# Shaping a nanobody against a Thermaceae thioesterase superfamily protein

The surface this nanobody covers is built from two helices and their neighbouring loops on a thioesterase superfamily protein from Thermaceae. Leucine, valine, proline and alanine give it a nonpolar character, with serines and charged side chains set among them.

Target sequence: MSALSRFPVRYAETDQMGVVHHAAYVPWLEQGRVDWLAAQGVSYAELERSGVFFPVVGLELAYRRALRFGDTVQVETRLTGLASRRLVFVYRVFREGDAEPAATGRSVHVPQDAAGRIRRLPEALFERLKAAAERET

Starting nanobody: ELQLVESGGGLVQAGGSLTVSCAASGDVLRSYTMGWSRQAPGKERELVAEITVFGDTKYADTVKGRFTISRDNAKNTLYLQMNSLKPEDTAMYYCAARDILSLSGEYHWGQGTQVTVSG

Co-folded model of the target and the binder:
Amino acid sequence: MSALSRFPVRYAETDQMGVVHHAAYVPWLEQGRVDWLAAQGVSYAELERSGVFFPVVGLELAYRRALRFGDTVQVETRLTGLASRRLVFVYRVFREGDAEPAATGRSVHVPQDAAGRIRRLPEALFERLKAAAERET
Amino acid sequence: ELQLVESGGGLVQAGGSLTVSCAASGDVLRSYTMGWSRQAPGKERELVAEITVFGDTKYADTVKGRFTISRDNAKNTLYLQMNSLKPEDTAMYYCAARDILSLSGEYHWGQGTQVTVSG
């Protein structure tokens, strides 16, 4: 299962040469995860209000082409790893209209409670995510 | 369908203690944030205690240190232990449940059990 998030590059995201700063991609990937969960009928905000958190414990980005102010960004997000204490998302970041990604990414998440203790995914959530992953194959 | 049935309410003297219970239907209780709300005559409903799927608790300031929320997942039962009761704790007490997978975040409520504190 993948989700597609779409938004313009914002002026504040660019450096003095008009090129998107490498750190600006991180919030884009976060939006991708939020949108992916929403597509599964799961609100990230409501999970956090319920004391369920998924902090990033690992993040990799590979930058292939520059993006610039004026571009429209598309982020494709997929869940590729699922275990009771581990989620792995992968991302392809495109300039709208291009066939090849401008960047690719991978993030690793560990479920935690409000005190930062590592927990197993709640069973109902795990089953929802497992069903979504199975539908993709 | 989630069903919530409260019990254990009654009349108690100020300074006394009381435990109210909520029986919940189904195994899905583990996917819900559970809580207790109360409503006194002429007042708005207030959430007094909440317990997450991981067992973390939150309390309204008016009951902190006096009330303890707990759950027994094997019995599908939520409890509220109320100590050092005051006349202002008099209210209808409602069991509350919110599905962690809900997009709306709405609570489901039981029918309520009356707690009356005299003196």
């Amino acid at each position: 299962m993948s989700a597609l998030s779409r938004f313009p590059v914002r002026y504040a995201e660019t450096d003095q040469m008009g090129v998107v700063h490498h750190a600006a991609y991180v919030p884009w990937l976060e939006q991708g995860r939020v949108d992916w969960l929403a597509a599964q009928g799961v609100s990230y905000a409501e999970l956090e209000r319920s004391g369920v958190f998924f902090p990033v414990v690992g993040l990799e980005l590979a930058y292939r082409r520059a993006l610039r102010f004026g571009d429209t960004v598309q982020v494709e997000t997929r869940l590729t790893g699922l275990a009771s204490r581990r989620l792995v998302f992968v991302y392809r970041v495109f300039r709208e209209g291009d066939a090849e990604p401008a960047a690719t990414g991978r993030s690793v998440h560990v479920p935690q409670d409000a005190a930062g203790r590592i927990r197993r995914l709640p069973e109902a959530l795990f089953e929802r995510l497992k069903a979504a992953a199975e539908r993709e194959t | 369908e989630l069903q919530l049935v409260e019990s254990g309410g009654g009349l108690v003297q100020a300074g006394g203690s009381l435990t109210v219970s909520c029986a919940a239907s189904g195994d899905v209780l583990r996917s819900y944030t559970m809580g207790w709300s109360r409503q006194a005559p002429g007042k708005e409903r207030e959430l007094v205690a909440e317990i997450t799927v991981f067992g973390d608790t939150k309390y309204a300031d008016t009951v902190k240190g006096r009330f303890t929320i707990s759950r027994d997942n094997a019995k599908n039962t939520l409890y509220l232990q109320m100590n050092s009761l005051k006349p202002e704790d008099t209210a209808m007490y409602y069991c509350a449940a919110r599905d962690i997978l809900s997009l709306s975040g709405e609570y489901h409520w039981g029918q309520g059990t009356q707690v009356t504190v005299s003196g």

Numbering runs sequentially along each chain and follows no antibody scheme. The structures are computed, and every effect described comes from a model's assessment of the predicted interface, not from a measurement.

Of the nanobody's three binding loops, CDR2 and CDR3 make most of the starting contacts. CDR2 lies against target S50, V52, D113, R117, R119 and P122, while CDR3 reaches from the target's G41 to S50 stretch across to P122, A124 and L125. Each design makes one or more swaps in the working design, the best nanobody so far, and is compared with it.

## Design 1: I to F at position 100

Predicted affinity decreases sharply with this CDR3 swap. Binder I100 nestles against target L47, S50 and P122, bridging the two sides of the site, whereas the F100 variant has no reliable bound position. Both side chains are hydrophobic, so the likely problem is shape: a broad, rigid ring may not fit where a branched chain does. I100 stays.

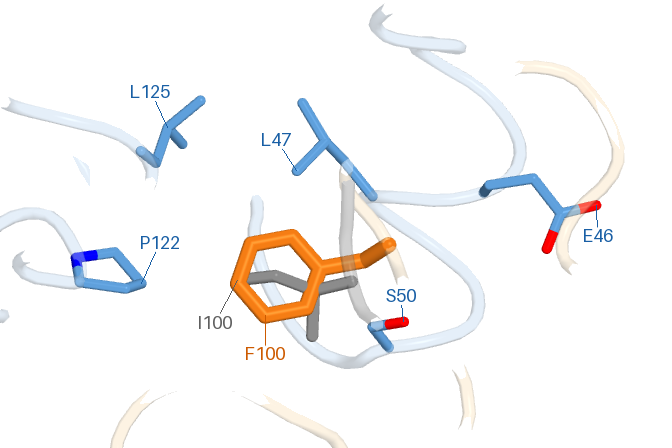
I to F at position 100, with the old side chain in gray, the new one in orange, and target E46, L47, S50, P122 and L125 in blue. Dashes in these pictures mark polar contacts in a single prediction; only those that persist from model to model count as bonds in the text.

## Design 2: F to Y at position 54, R to S at position 98, I to V at position 100

Together these swaps cause a large decrease in predicted affinity. In the working design, binder F54 rests on target V52, D113, R119 and P122, and binder R98 lies along target R49, hydrogen bonding to its backbone despite their like charges. The variant cannot be placed with confidence. Shortening two CDR3 side chains may remove packing, but that cannot be separated from adding a hydroxyl in CDR2.

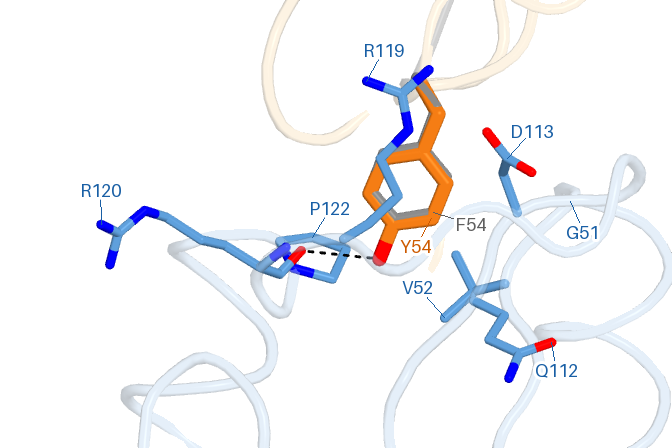
F to Y at position 54, with target V52, D113, R119, R120 and P122.

## Design 3: R to K at position 30, S to N at position 31, F to L at position 54

Predicted affinity decreases, and the bound arrangement becomes uncertain. The two CDR1 positions contribute little beforehand: binder R30 has no lasting contact, and S31 only grazes target A124. Losing the well-packed ring of binder F54 is therefore a plausible cause, though it is not tested alone here.

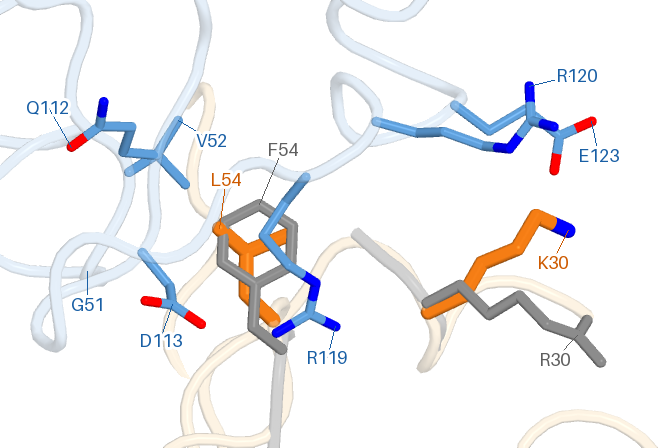
F to L at position 54 and R to K at position 30, with target V52, D113, R119 and E123.

## Design 4: S to V at position 31, I to V at position 100, L to F at position 103

The result is a steep decrease in predicted affinity. Binder L103 normally sits against the target loop of G41, V42 and S43. The swaps add bulk there, trim binder I100 and remove a hydroxyl beside target A124. No dependable complex emerges to show which matters, but choosing nonpolar side chains is evidently not enough.

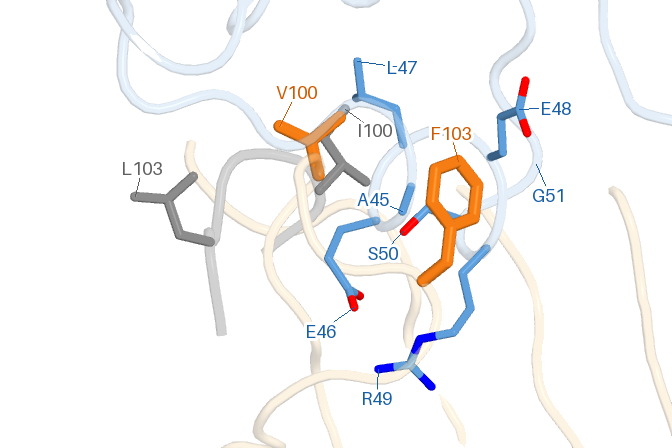
I to V at position 100 and L to F at position 103, overlaid on the working design's pose, with target E46, L47, R49 and S50.

## Design 5: F to M at position 54, R to V at position 98, G to Q at position 105

This combination decreases predicted affinity greatly. Binder R98 and the backbone of binder G105 both hydrogen bond to target R49, so two of that residue's partners change at once, while a flexible chain replaces the CDR2 ring. Any of these could explain why the model no longer settles on a placement.

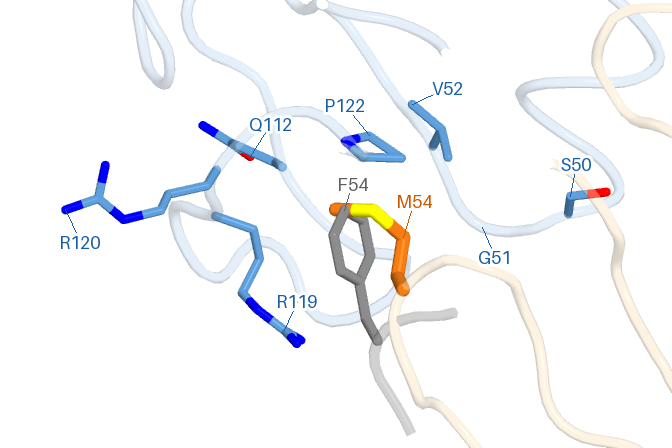
F to M at position 54, with target V52, Q112, R119 and P122.

## Design 6: S to L at position 31, D to H at position 56, G to H at position 105

Here too, predicted affinity decreases by a wide margin. Binder D56 in CDR2 forms a salt bridge with target R117, although it also lies near the negative target D113. Histidine gives up that charge, and at position 105 it may restrict a backbone that glycine leaves flexible. These remain guesses, since the variant's contacts cannot be trusted.

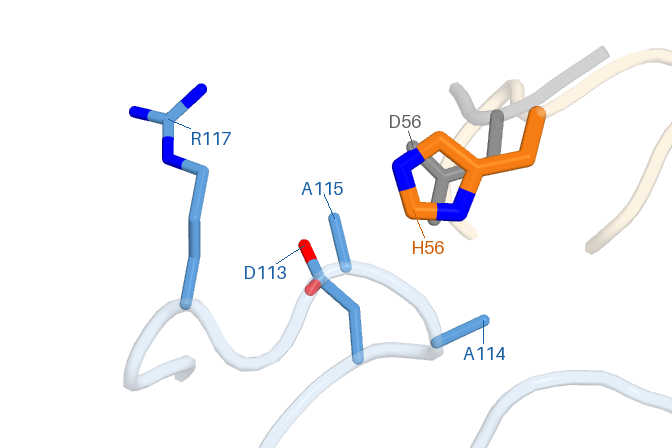
D to H at position 56, with target D113, A114, A115 and R117.

## Design 7: S to N at position 31, T to N at position 52, E to P at position 106

A large decrease in predicted affinity follows, with no convincing bound structure. Beforehand, binder T52 leans on target S50, binder S31 skims target A124, and binder E106 has no regular partner. Those modest contacts explain little, although proline could distort CDR3 by constraining its backbone. The starting nanobody is still the working design.

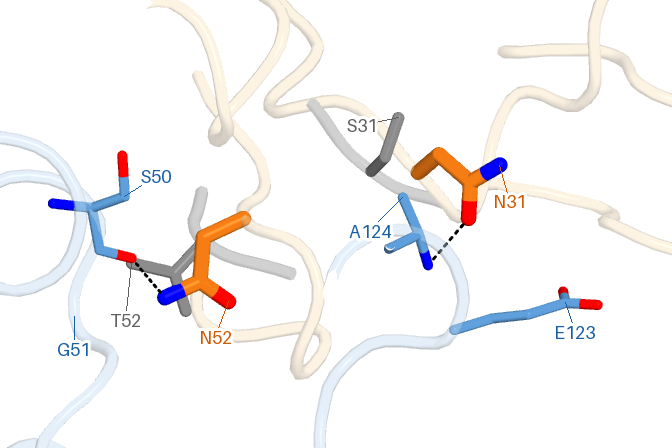
T to N at position 52 and S to N at position 31, with target S50, G51, E123 and A124.

## Design 8: R to K at position 30

Predicted affinity is essentially unchanged. Binder K30 forms a salt bridge with target E123, where R30 has no stable contact. An exposed ion pair often gains little over leaving both charges in water, which may be the case here. The swap is not kept.

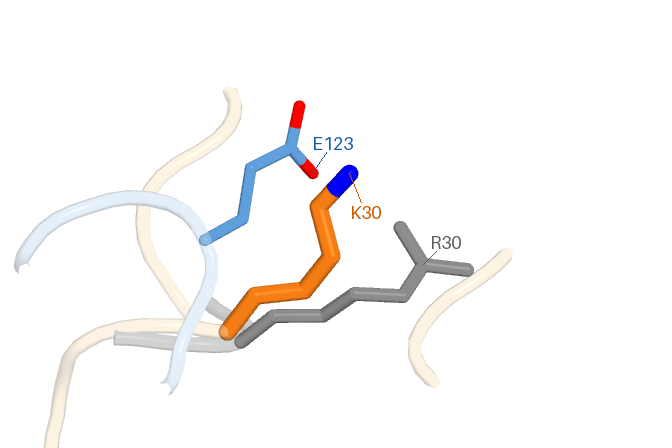
R to K at position 30, with target E123.

## Design 9: R to K at position 30, T to N at position 52, S to T at position 104

Predicted affinity increases, and this becomes the working design. Binder N52 hydrogen bonds to the backbone of target S50, where threonine only rests against that residue. Binder K30 again pairs with target E123, and T104, like the serine before it, just brushes target E46. Elsewhere, binder L101 gains packing against target R128, and binder L103 against target A38.

Since K30 alone changes little, the new amide hydrogen bond is an attractive explanation, though it is not isolated. N52 also appears in design 7, a reminder that a group's outcome is no verdict on each member.

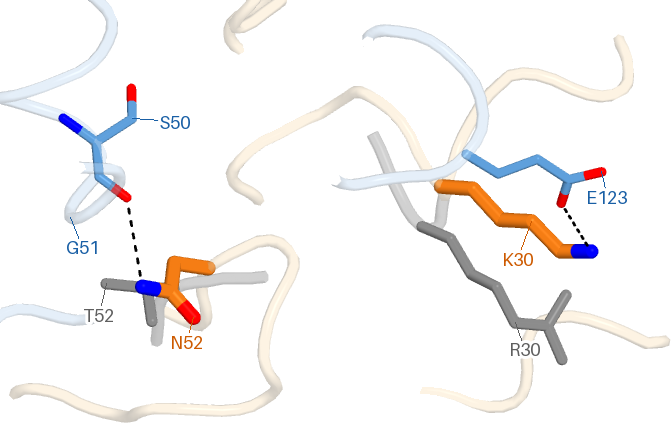
T to N at position 52 and R to K at position 30, with target S50, G51 and E123.

## Design 10: D to Y at position 56, S to M at position 102, L to V at position 103

These swaps decrease predicted affinity severely. Binder D56 now forms salt bridges with target R117 and R119, and binder L103 covers target A38, G41 and V42, with binder S102 in light contact nearby. Tyrosine cannot supply the negative charge, and valine has a shorter reach. Either may matter, but the variant's placement is too uncertain to tell.

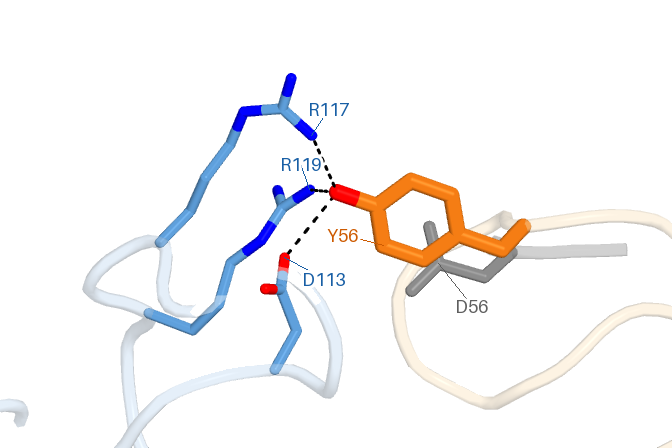
D to Y at position 56, with target D113, R117 and R119.

## Design 11: D to H at position 99

This single CDR3 swap increases predicted affinity and is carried forward. Binder D99 has no consistent target contact, and H99 only just reaches target A124. Meanwhile binder I100 loses its packing against target S50, as does binder L103 against target A38. The gain belongs to this swap, but the contacts do not explain it.

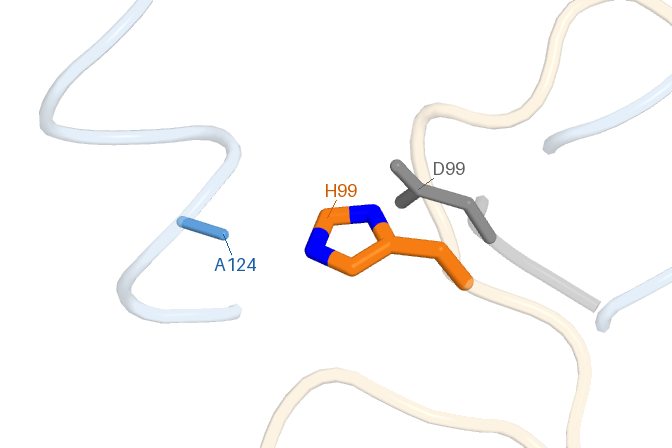
D to H at position 99, with target A124.

## Design 12: T to N at position 33, N to T at position 52, S to R at position 102

Predicted affinity decreases markedly. Binder position 52 gives up its hydrogen bond to the backbone of target S50, while position 33 in CDR1 goes from a faint touch to forming such a bond. Binder R102, like serine, hardly meets target E46. Binder R98 gains a salt bridge to target E46 and binder I100 regains target S50, but binder D56 loses its bridge to target R119. The new contacts apparently fail to compensate, and the working design stands.

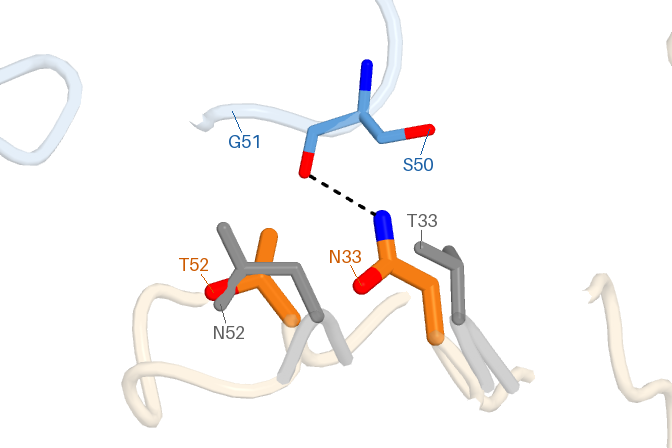
N to T at position 52 and T to N at position 33, with target S50 and G51.

## Design 13: L to I at position 29, S to N at position 31, E to A at position 106

An increase in predicted affinity brings all three swaps into the working design. Binder N31 presses against target A124 and hydrogen bonds to its backbone, where serine scarcely reaches, and binder I100 now meets A124 too. Binder positions 29 and 106 have no persistent target contact before or after. The longer polar side chain at 31 is the most visible explanation, but N31 also occurs in designs 3 and 7, so its setting or the other swaps may contribute.

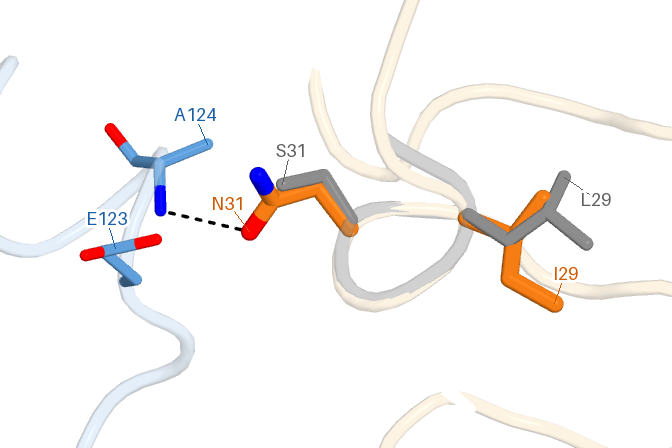
S to N at position 31 and L to I at position 29, with target E123 and A124.

## Design 14: S to R at position 102

On its own, this swap decreases predicted affinity. Binder S102 lies at the fringe of target E46, yet arginine forms no salt bridge there and merely grazes target S43 and E46. The backbone hydrogen bond from binder G105 to target R49 also disappears, suggesting that the long side chain unsettles this part of CDR3. S102 is retained.

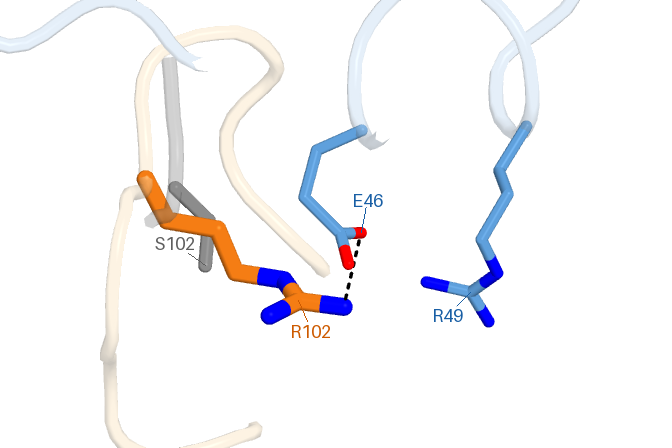
S to R at position 102, with target E46 and R49.

## Design 15: V to Y at position 53, F to Y at position 54, L to I at position 101

The outcome is a decrease in predicted affinity. Binder Y53 stays against target P122 and adds a hydrogen bond to the target E123 backbone. Binder Y54 bonds to the target R120 backbone but leaves target V52, while binder I101 keeps leucine's partners, target A124, L125 and R128.

Other contacts shift too: hydrogen bonds appear at target S43 and S50, but binder N31 loses its bond to target A124. New hydrogen bonds may not repay disturbed packing and the cost of taking hydroxyls out of water. None of the swaps is kept.

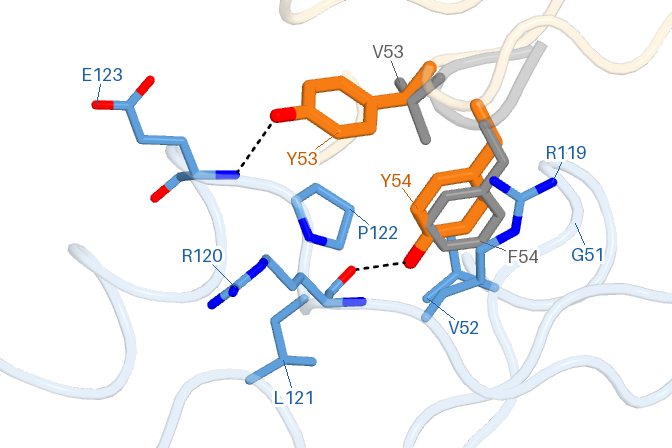
F to Y at position 54 and V to Y at position 53, with target V52, R119, R120, P122 and E123.

## Design 16: F to E at position 54

Predicted affinity decreases heavily, leaving no credible docked arrangement. The swap removes the binder ring that lies on target V52, D113, R119 and P122. Although glutamate could in principle pair with target R119, its charge probably suits neither the nonpolar neighbours nor target D113. F54 stays.

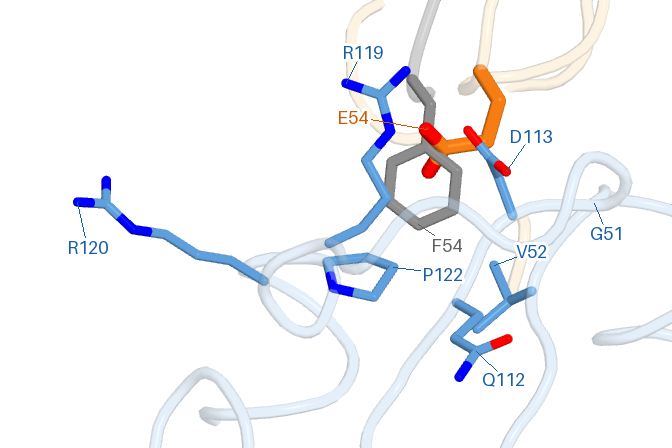
F to E at position 54, with target V52, D113, R119 and P122.

## Design 17: N to H at position 52, R to K at position 98, G to R at position 105

With these swaps, predicted affinity decreases. Binder H52 trades the hydrogen bond to the target S50 backbone for packing against target S50 and G51. Binder K98 leaves target R49 for a salt bridge with target E46, but binder R105 puts another positive charge against R49 and loses glycine's backbone bond. Among other shifts, binder D56 loses its bridge to target R119. The lost polar contacts may outweigh the gains, and the design is set aside.

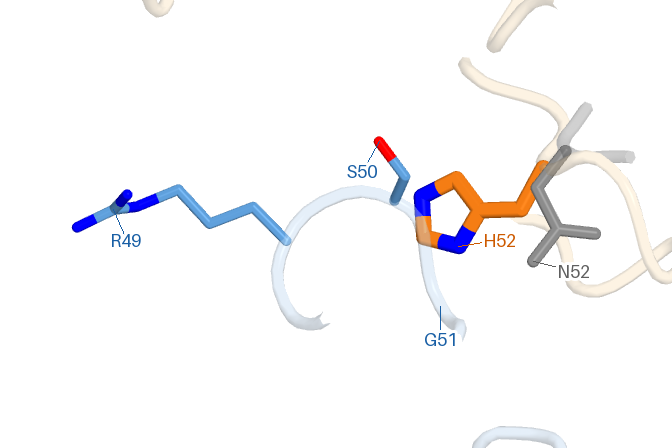
N to H at position 52, with target R49, S50 and G51.

## Design 18: T to S at position 104

Predicted affinity holds about level, and the working design keeps T104. Either binder side chain makes only glancing contact with target E46, so the methyl group seems unimportant. By elimination, this points further toward N52 as the source of the gain in design 9.

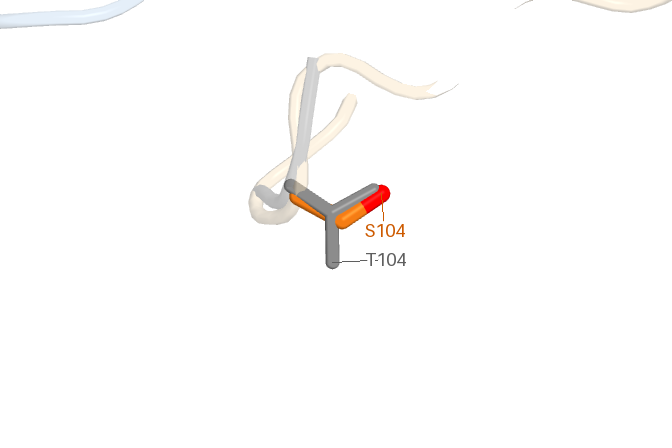
T to S at position 104, with no target residue near enough to be drawn.

## The final design

The best nanobody overall is design 13, with a large increase in predicted affinity over the start. It carries K30, N52 and T104 from design 9, H99 from design 11, and its own I29, N31 and A106.

Final sequence: ELQLVESGGGLVQAGGSLTVSCAASGDVIKNYTMGWSRQAPGKERELVAEINVFGDTKYADTVKGRFTISRDNAKNTLYLQMNSLKPEDTAMYYCAARHILSLTGAYHWGQGTQVTVSG

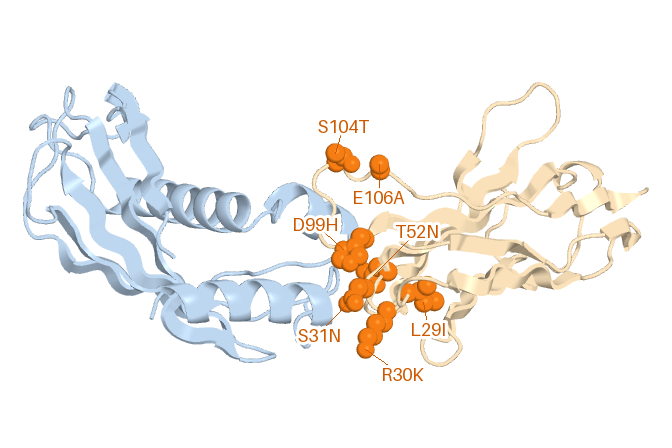
The whole final complex, with the target in pale blue, the binder in pale orange, and side chains that differ from the start as orange spheres.

## What this target wants from a binder

The predictions favor a closely fitted nonpolar centre. Binder V53, F54 and I100 gather around target P122, binder L101 covers target A124, L125 and R128, and binder L103 lies on the target's G41 to S43 loop. Single swaps support phenylalanine over glutamate at 54 and isoleucine over phenylalanine at 100; the evidence for the others is less direct.

Around that centre, the favored designs use amides to reach the target backbone, binder N31 at target A124 and binder N52 at target S50. They keep an acidic binder D56 facing target R119 and a glycine at 105 whose backbone bonds to target R49. Histidine is preferred to aspartate at binder position 99 for reasons that remain unclear, while the conservative swaps at 30 and 104 matter little alone.

The predictions argue against a negative charge at binder position 54, a bulky ring at 100 and arginine at 102. They also discourage trading an established fit for extra hydrogen bonds or salt bridges, which on this surface do not by themselves ensure higher predicted affinity.